# Mutating a minibinder against an AAA family ATPase

The surface this minibinder covers, on an AAA family ATPase from Thalassobaculaceae, spans two helices and the loops nearby. It offers a hydrophobic patch built around two isoleucines, several aromatic side chains, and an arginine next to an aspartate. All structures and binding effects described here are computed; none has been measured.

Target sequence: MSGSPGFLVILGGLPGTGKSSIGRELAARMPAQYLRIDTIEGTLRRIRPELGDLRDSGYCIAYALAADNLRLGHSVIADSVNPIEITRSAWRDVAKQVDTDFIEIEIFCSSPDTHRRRVEERWRAHDGSGVPDWEAVRNRHYEPWDSATVRIDTADATPAACAETLIERLRTAQPTS

Starting binder, 67 residues: MSAKKRRVIELAERLVDDPTDENLEAVVAALRDYLGPSGSEKSEREIRAAHKAGKEYISLFVYHFRR

The predicted pose of the binder on its target:
Amino acid sequence: MSGSPGFLVILGGLPGTGKSSIGRELAARMPAQYLRIDTIEGTLRRIRPELGDLRDSGYCIAYALAADNLRLGHSVIADSVNPIEITRSAWRDVAKQVDTDFIEIEIFCSSPDTHRRRVEERWRAHDGSGVPDWEAVRNRHYEPWDSATVRIDTADATPAACAETLIERLRTAQPTS
Amino acid sequence: MSAKKRRVIELAERLVDDPTDENLEAVVAALRDYLGPSGSEKSEREIRAAHKAGKEYISLFVYHFRR
């Protein structure tokens, strides 16, 4: 292996769990490129509304950008919900195709009341635009993520505190399943 | 690409456009025909999960199934 390999951080979790806040805090504290599928899709919808249903476009663009950065030896933080195995395995395959390591990190909120409050606060802050309401989050199909080697509960911790915990875990341990 | 593999892809693309349970079961049957009953179990779980998760995930199934 080369002397300066990057690795892929695969984030997942439902909207309103604090996933993107943690992803940004990680990117501020470690040398990694932050890739957020919602940013890609939101930008496409804003600048090309005539495209309509984007289907898999945001995912495919993110995979390609992640692969480019990993090949250059940069670490990548991939921020998406990752609700089912298809997306989770696709991210693992990006890392495998470029022969880099990866770590799967599931972000969740163990307090239903806290989770709902965060979702509703975001909804109000965005005037209901571009973010899901509580019913959409509550009904979202999301499968158990058995292969995640790290699980972070945000119920009683700030995104900054969670990111500090993650950084320490990344320094002292190899990714394992 | 084999004719059976193309059939899976065609039916899965139809499922993207029209995500009915009938169209889902057509994809499942085509997967079994292409990969055999034992060989198709993983792909069957994947397309069923994608169907529950939404159209973009069915599109991702097609993207990855194609290679």
């Amino acid at each position: 292996m080369s002397g300066s390999p990057g690795f892929l951080v695969i984030l997942g979790g439902l909207p309103g769990t604090g996933k993107s806040s943690i992803g940004r805090e990680l990117a501020a504290r470690m040398p990694a490129q932050y890739l957020r599928i919602d940013t890609i899709e939101g930008t496409l919808r804003r600048i090309r509304p005539e495209l309509g249903d984007l289907r898999d476009s945001g995912y495919c663009i993110a995979y390609a950008l992640a692969a480019d950065n990993l090949r250059l030896g940069h670490s990548v933080i991939a921020d998406s919900v990752n609700p089912i195995e298809i997306t989770r395995s696709a991210w693992r395959d990006v890392a495998k195709q470029v022969d880099t390591d990866f770590i799967e990190i599931e972000i969740f909120c163990s307090s239903p009341d806290t989770h709902r409050r965060r979702v509703e606060e975001r909804w109000r802050a965005h005037d209901g635009s571009g973010v899901p309401d509580w019913e959409a989050v509550r009904n979202r199909h999301y499968e158990p993520w058995d292969s995640a080697t790290v699980r972070i509960d945000t119920a009683d911790a700030t995104p900054a505190a969670c990111a500090e915990t993650l950084i320490e875990r990344l320094r002292t341990a190899q990714p394992t399943s | 690409m084999s004719a059976k593999k193309r059939r899976v892809i065609e039916l899965a693309e139809r499922l993207v456009d029209d995500p009915t349970d009938e169209n889902l079961e057509a994809v499942v049957a085509a997967l079994r025909d292409y990969l055999g009953p034992s060989g198709s179990e993983k792909s069957e779980r994947e397309i069923r999960a994608a169907h529950k998760a939404g159209k973009e995930y069915i599109s991702l199934f097609v993207y990855h199934f194609r290679r």

The binder meets this surface mainly through helices 3 and 4, while helix 1 reaches target R55. Each candidate is made from the parent, meaning the best design so far, and is compared with it.

## Candidate 1: S59A

Binder S59, in helix 4, lies against target D56, and mutation to alanine removes its hydroxyl. The change is predicted to improve binding. A59 contacts both R55 and D56 of the target, although binder L60 loses touch with target Y63. A small nonpolar side chain probably fits this loop more closely. S59A is carried forward.

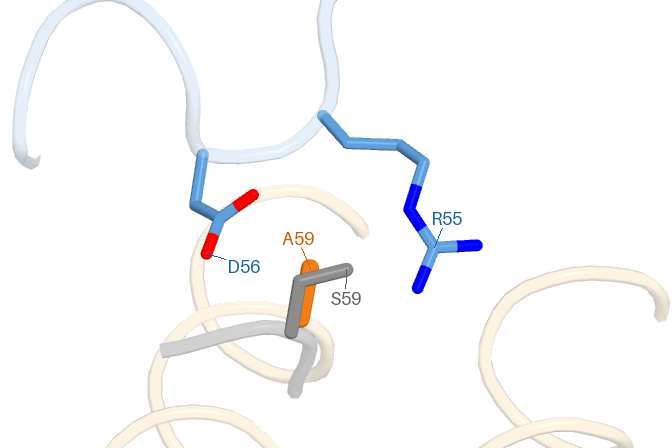
S59A beside target R55 and D56, with the old side chain in gray, the new one in orange and target residues in blue. Throughout, dashed lines are the polar contacts of just the one model drawn; the text follows the consensus of the predictions, so the two can differ.

## Candidate 2: L60H

Histidine replaces binder L60, a helix 4 residue resting on target D56 and Y59. This candidate comes out behind in the prediction. H60 keeps those neighbors, adds target Y63 and T87, and hydrogen-bonds to that Y63, while binder E56 ends up near the like-charged target E41. The new bond may not repay the cost of burying a polar ring. Leucine stays.

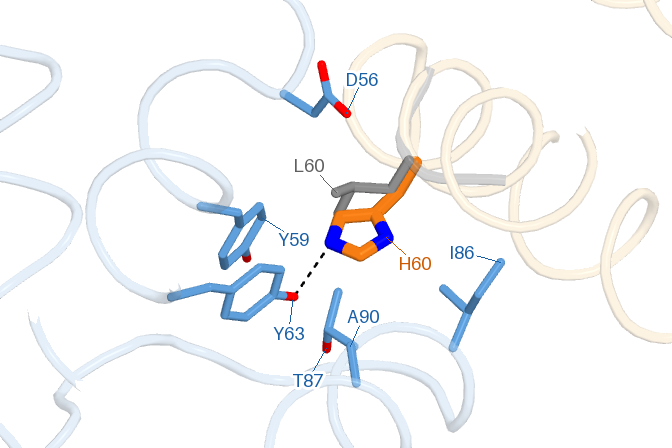
L60H among target D56, Y59, Y63 and T87.

## Candidate 3: F61L

Binder F61 in helix 4 presses against target I86, and here it becomes leucine. The candidate is predicted to bind far worse, so the parent is kept. L61 still touches target I86, and the contacts alone do not explain the loss. Possibly the broad ring covers the isoleucine, or supports the binder's own fold, in a way leucine cannot.

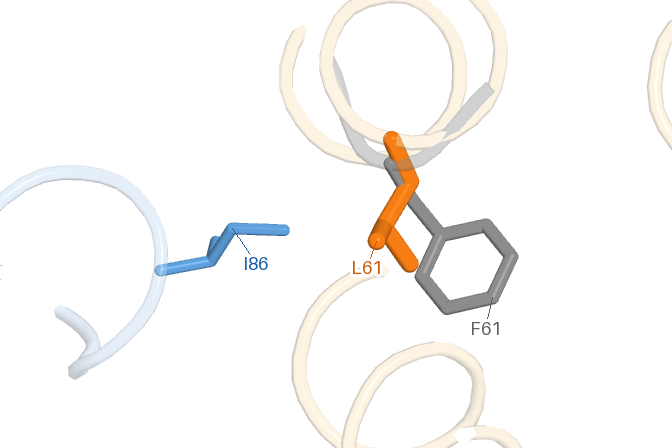
F61L next to target I86.

## Candidate 4: A49Y

In helix 3, binder A49 sets its methyl group against target I84. Mutating it to tyrosine is predicted to impair binding severely. Y49 contacts target E143 instead of I84, which suggests that the ring is too large for the space and turns away from the hydrophobic patch. The parent retains alanine.

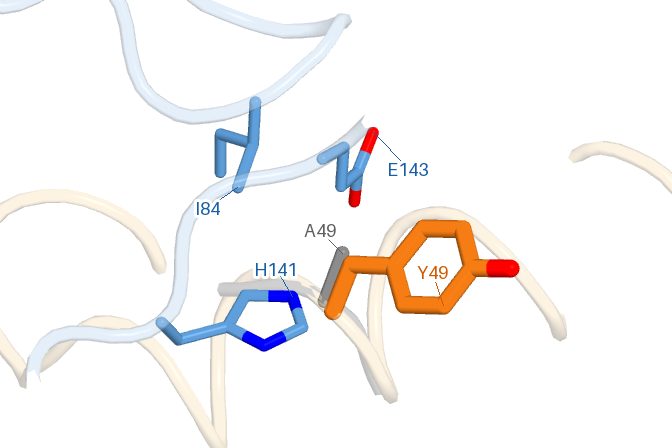
A49Y with target I84, H141 and E143.

## Candidate 5: R67F

The binder's terminal residue, R67, sits in a loop and only grazes target Q97. With phenylalanine there, predicted binding is essentially unchanged. F67 finds no lasting partner on the target, so this position is probably too peripheral for the exchange to matter. The mutation is not adopted.

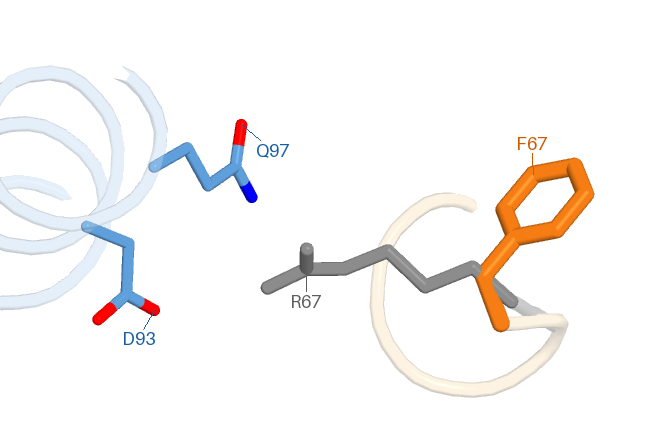
R67F with target D93 and Q97.

## Candidate 6: Y63R

The binder's Y63, in helix 4, leans on target C60 and is changed to arginine. This candidate comes out ahead in the prediction. R63 preserves the contact and forms a salt bridge with target D56. Arginine likely suits the spot because its long stem can pack while its positive tip reaches the carboxylate. The parent now carries S59A and Y63R.

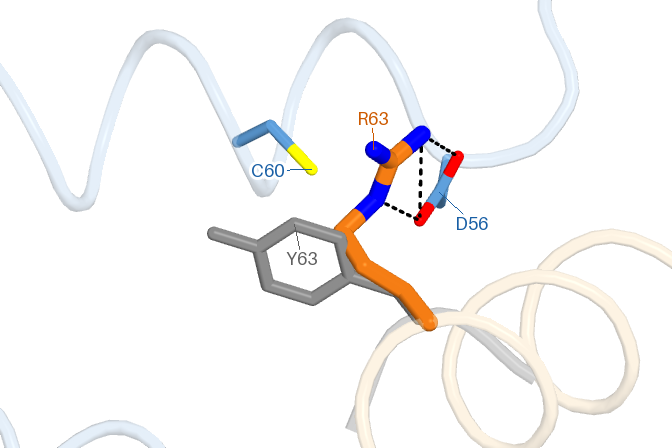
Binder mutation Y63R beside target D56 and C60.

## Candidate 7: K52L, V62I and H64L

Three binder mutations arrive together: K52L in helix 3, and V62I and H64L in helix 4. In the parent, K52 touches target H141, V62 has no consistent target contact, and H64 meets target A90. The combination is predicted to bind better.

L52 stays on target H141, I62 brushes target R55, and L64 settles on target I86. Binder R63 also packs against target D56, while binder V16 eases away from target R55. Added nonpolar coverage may explain the gain, but no single mutation can be credited. All three join the parent.

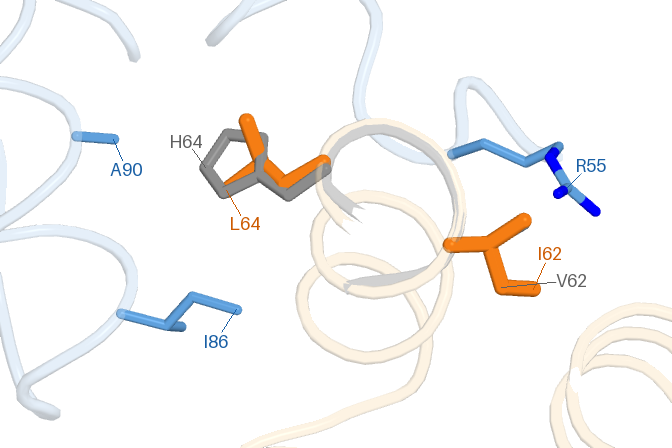
H64L and V62I with target R55, I86 and A90.

## Candidate 8: L60R

Binder L60, which now contacts target D56 and T87, is mutated to arginine. The result falls far behind in the prediction and is discarded. R60 leaves both partners for target I86 and makes no salt bridge. A likely cause is the placement of an unpaired charge against a hydrophobic part of the interface.

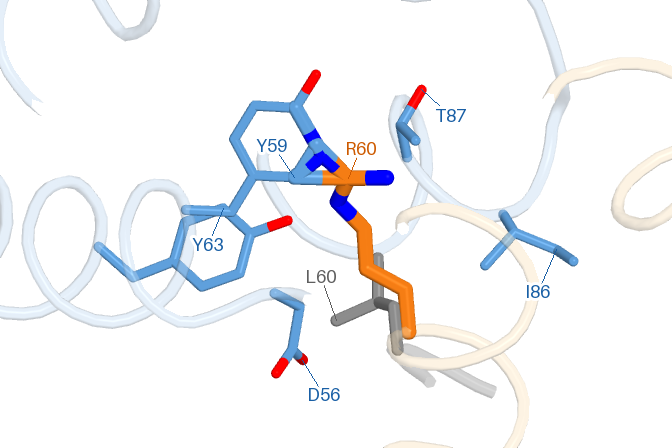
L60R with target D56, I86 and T87.

## Candidate 9: A49Y, A50W and A59R

This candidate enlarges three binder alanines through A49Y and A50W in helix 3 and A59R in helix 4. A49 rests on target I84, A50 skims it, and A59 lies against target R55 and D56. Together the mutations are predicted to impair binding greatly.

The binder can no longer be placed reliably, so its new contacts are unknown. Crowding is plausible, and A49Y was already very costly alone, but the share of the other two is unclear. The parent stands.

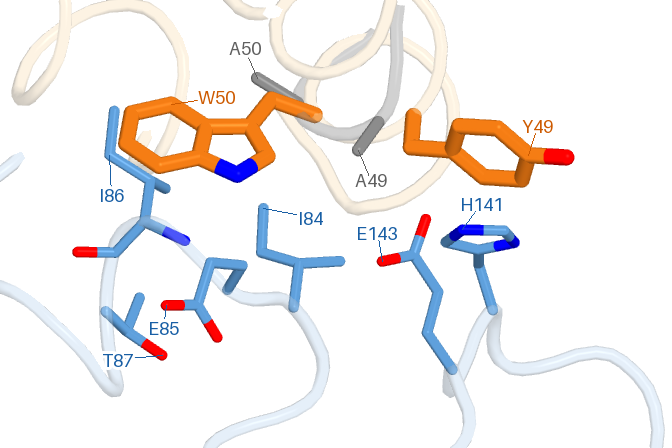
A49Y and A50W laid onto the parent's pose, with target I84, I86, H141 and E143.

## Candidate 10: L60F

Phenylalanine takes the place of binder L60, against target D56 and T87. The candidate is predicted to bind worse. F60 spreads over target D56, Y59, Y63, I86, T87 and A90, but its neighbors pay: binder A59 loses target D56, and binder F61 and L64 lose target I86. Binder E56 again approaches target E41. The ring seems to gain its own contacts by displacing others, and leucine is retained.

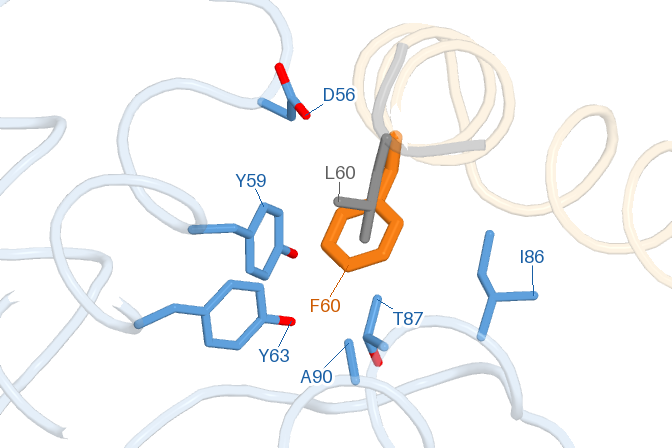
L60F among target D56, Y59, Y63, I86, T87 and A90.

## Candidate 11: E13A

In the current parent, binder E13 in helix 1 forms a salt bridge with target R55. Trimming it to alanine is predicted to impair binding. A13 has no stable contact with the target. Binder V16 and E56 now touch target R55 and binder D17 pairs with its charge, but this rearrangement apparently does not make up for the lost bridge. E13 remains.

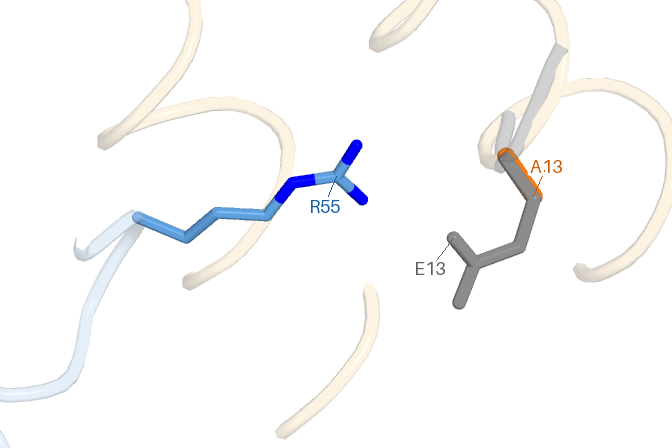
E13A with target R55.

## Candidate 12: A59T

Binder A59, tucked against target R55 and D56, becomes threonine. In the prediction, this candidate comes out behind. T59 holds both contacts and adds a hydrogen bond to the backbone of target D56, so the contacts reveal no obvious defect. Since serine also trails alanine, burying a hydroxyl or extra bulk here may cost more than it returns. The parent is unchanged.

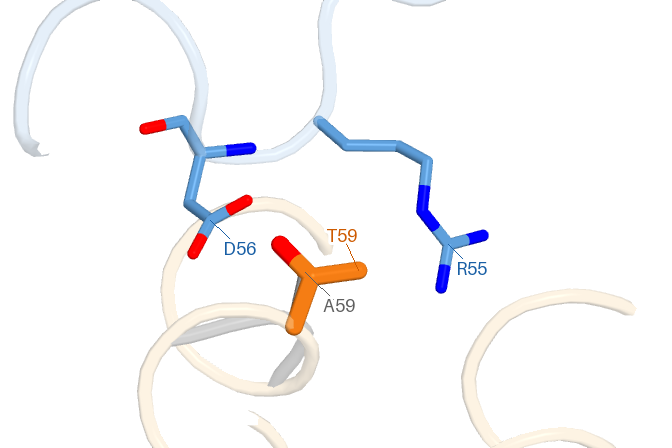
A59T beside target R55 and D56.

## Candidate 13: V16L, L35Q and L64F

The binder mutations are V16L in helix 1, L35Q in helix 2 and L64F in helix 4. Beforehand, V16 just reaches target R55, L35 has no regular target partner, and L64 sits on target I86. Predicted binding stays about level, and the parent is kept.

L16 lies more fully against target R55, Q35 remains unengaged, and F64 spans target I86 and A90. Binder L60 trades target T87 for Y59, and binder R63 loses its packing against target D56. The gains and losses may simply cancel.

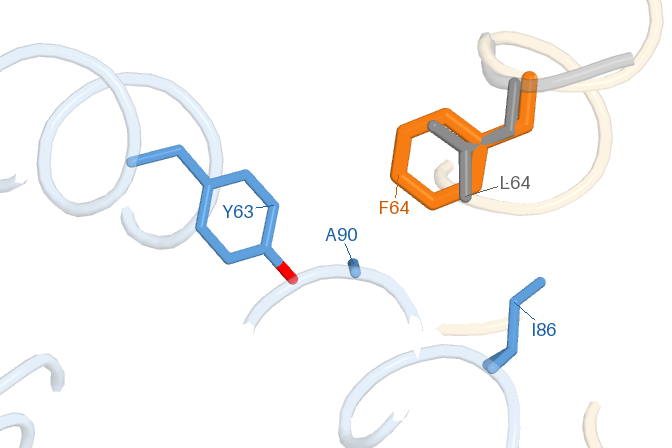
L64F with target Y63, I86 and A90.

## Candidate 14: V16N, A49R and L64F

Here L64F is combined with V16N and A49R. In the parent, binder V16 lightly touches target R55, A49 meets target I84, and L64 meets target I86. This set is predicted to bind worse and is dropped.

N16 still only grazes target R55, while R49 keeps target I84 and gains a salt bridge with target E143. F64 and binder L60 and R63 shift as in the previous candidate, and binder F61 also loses target I86. Bulk at position 49 may disturb the hydrophobic patch, though its effect is not isolated.

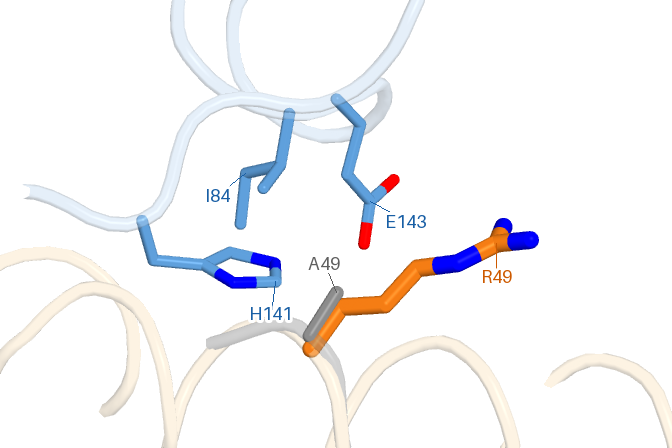
A49R with target I84, H141 and E143.

## Candidate 15: A59K

Lysine replaces binder A59, next to target R55 and D56. The mutation is predicted to impair binding sharply. K59 still touches target D56 and hydrogen-bonds to the backbone of target D53, but it leaves target R55, whose salt bridge with binder E13 also disappears. The long, positive side chain probably displaces or repels that arginine. Alanine stays.

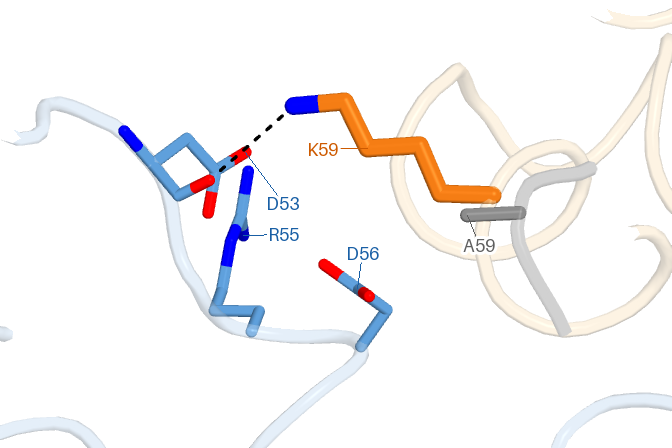
A59K beside target D53, R55 and D56.

## Candidate 16: E13R, E56L and I62L

E13R reverses a charge in binder helix 1, while E56L and I62L alter helix 4. In the parent, E13 pairs with target R55, E56 rests on target Y59, and I62 brushes target R55. The candidate comes out far behind in the prediction and is set aside.

No dependable model of the complex emerges. Repulsion between binder R13 and target R55 would be consistent with the E13A result, but any of the three mutations could contribute.

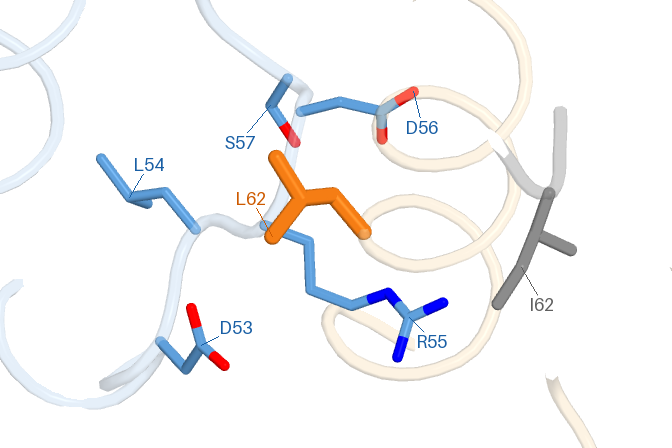
I62L laid onto the parent's pose, with target residues D53 through S57.

## Candidate 17: E56S

Binder E56, which lies against target Y59 from helix 4, is shortened to serine. This candidate is predicted to bind much worse, and the parent stands. Its position on the target is too uncertain for contacts to supply an explanation. The glutamate may help seat helix 4 through its shape, its charge or both.

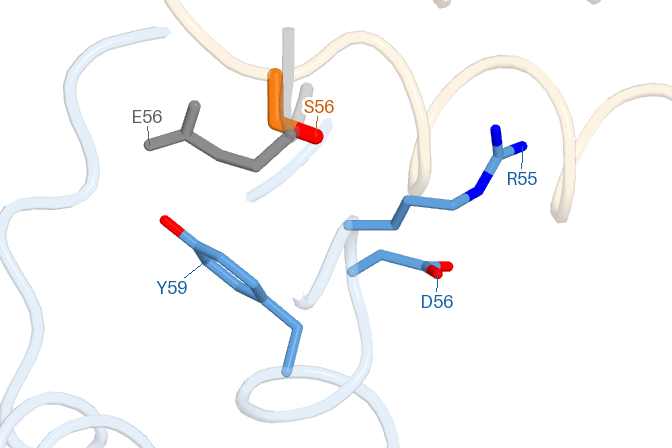
E56S laid onto the parent's pose, with target R55, D56 and Y59.

## The final design

Candidate 7 is the best design overall, carrying K52L, S59A, V62I, Y63R and H64L. It is predicted to bind far better than the starting binder, and its interface is modelled with confidence.

Final sequence: MSAKKRRVIELAERLVDDPTDENLEAVVAALRDYLGPSGSEKSEREIRAAHLAGKEYIALFIRLFRR

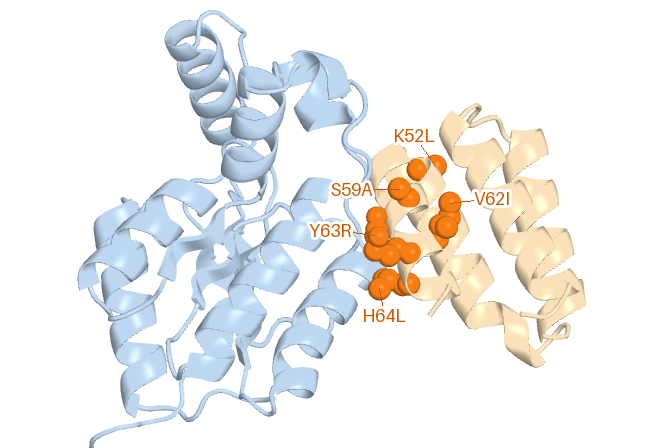
The whole final complex, with the target in pale blue, the binder in pale orange and side chains that differ from the start as orange spheres.

## What this target wants from a binder

The predictions favor close nonpolar coverage of the target's isoleucines: binder A49 and A53 on I84, and binder F61 and L64, alongside E46, on I86. Binder L52 on target H141 fits this pattern, although it and L64 are supported only as part of a group. Binder Y57, never mutated, lies across target Y59, P83, I84 and T87 and hydrogen-bonds to target Y59 and R140.

Around target R55 and D56, the predictions favor complementary charges, namely glutamate at binder position 13 and arginine at 63. Nearby, they prefer alanine at binder position 59, leucine at 60 and glutamate at 56.

They argue against enlarging binder positions 49 or 59, putting a ring or a positive charge at 60, or trimming E13, E56 or F61. An added hydrogen bond or salt bridge is no guarantee of better predicted binding, so judge each side chain by what its neighbors lose as well as by what it gains.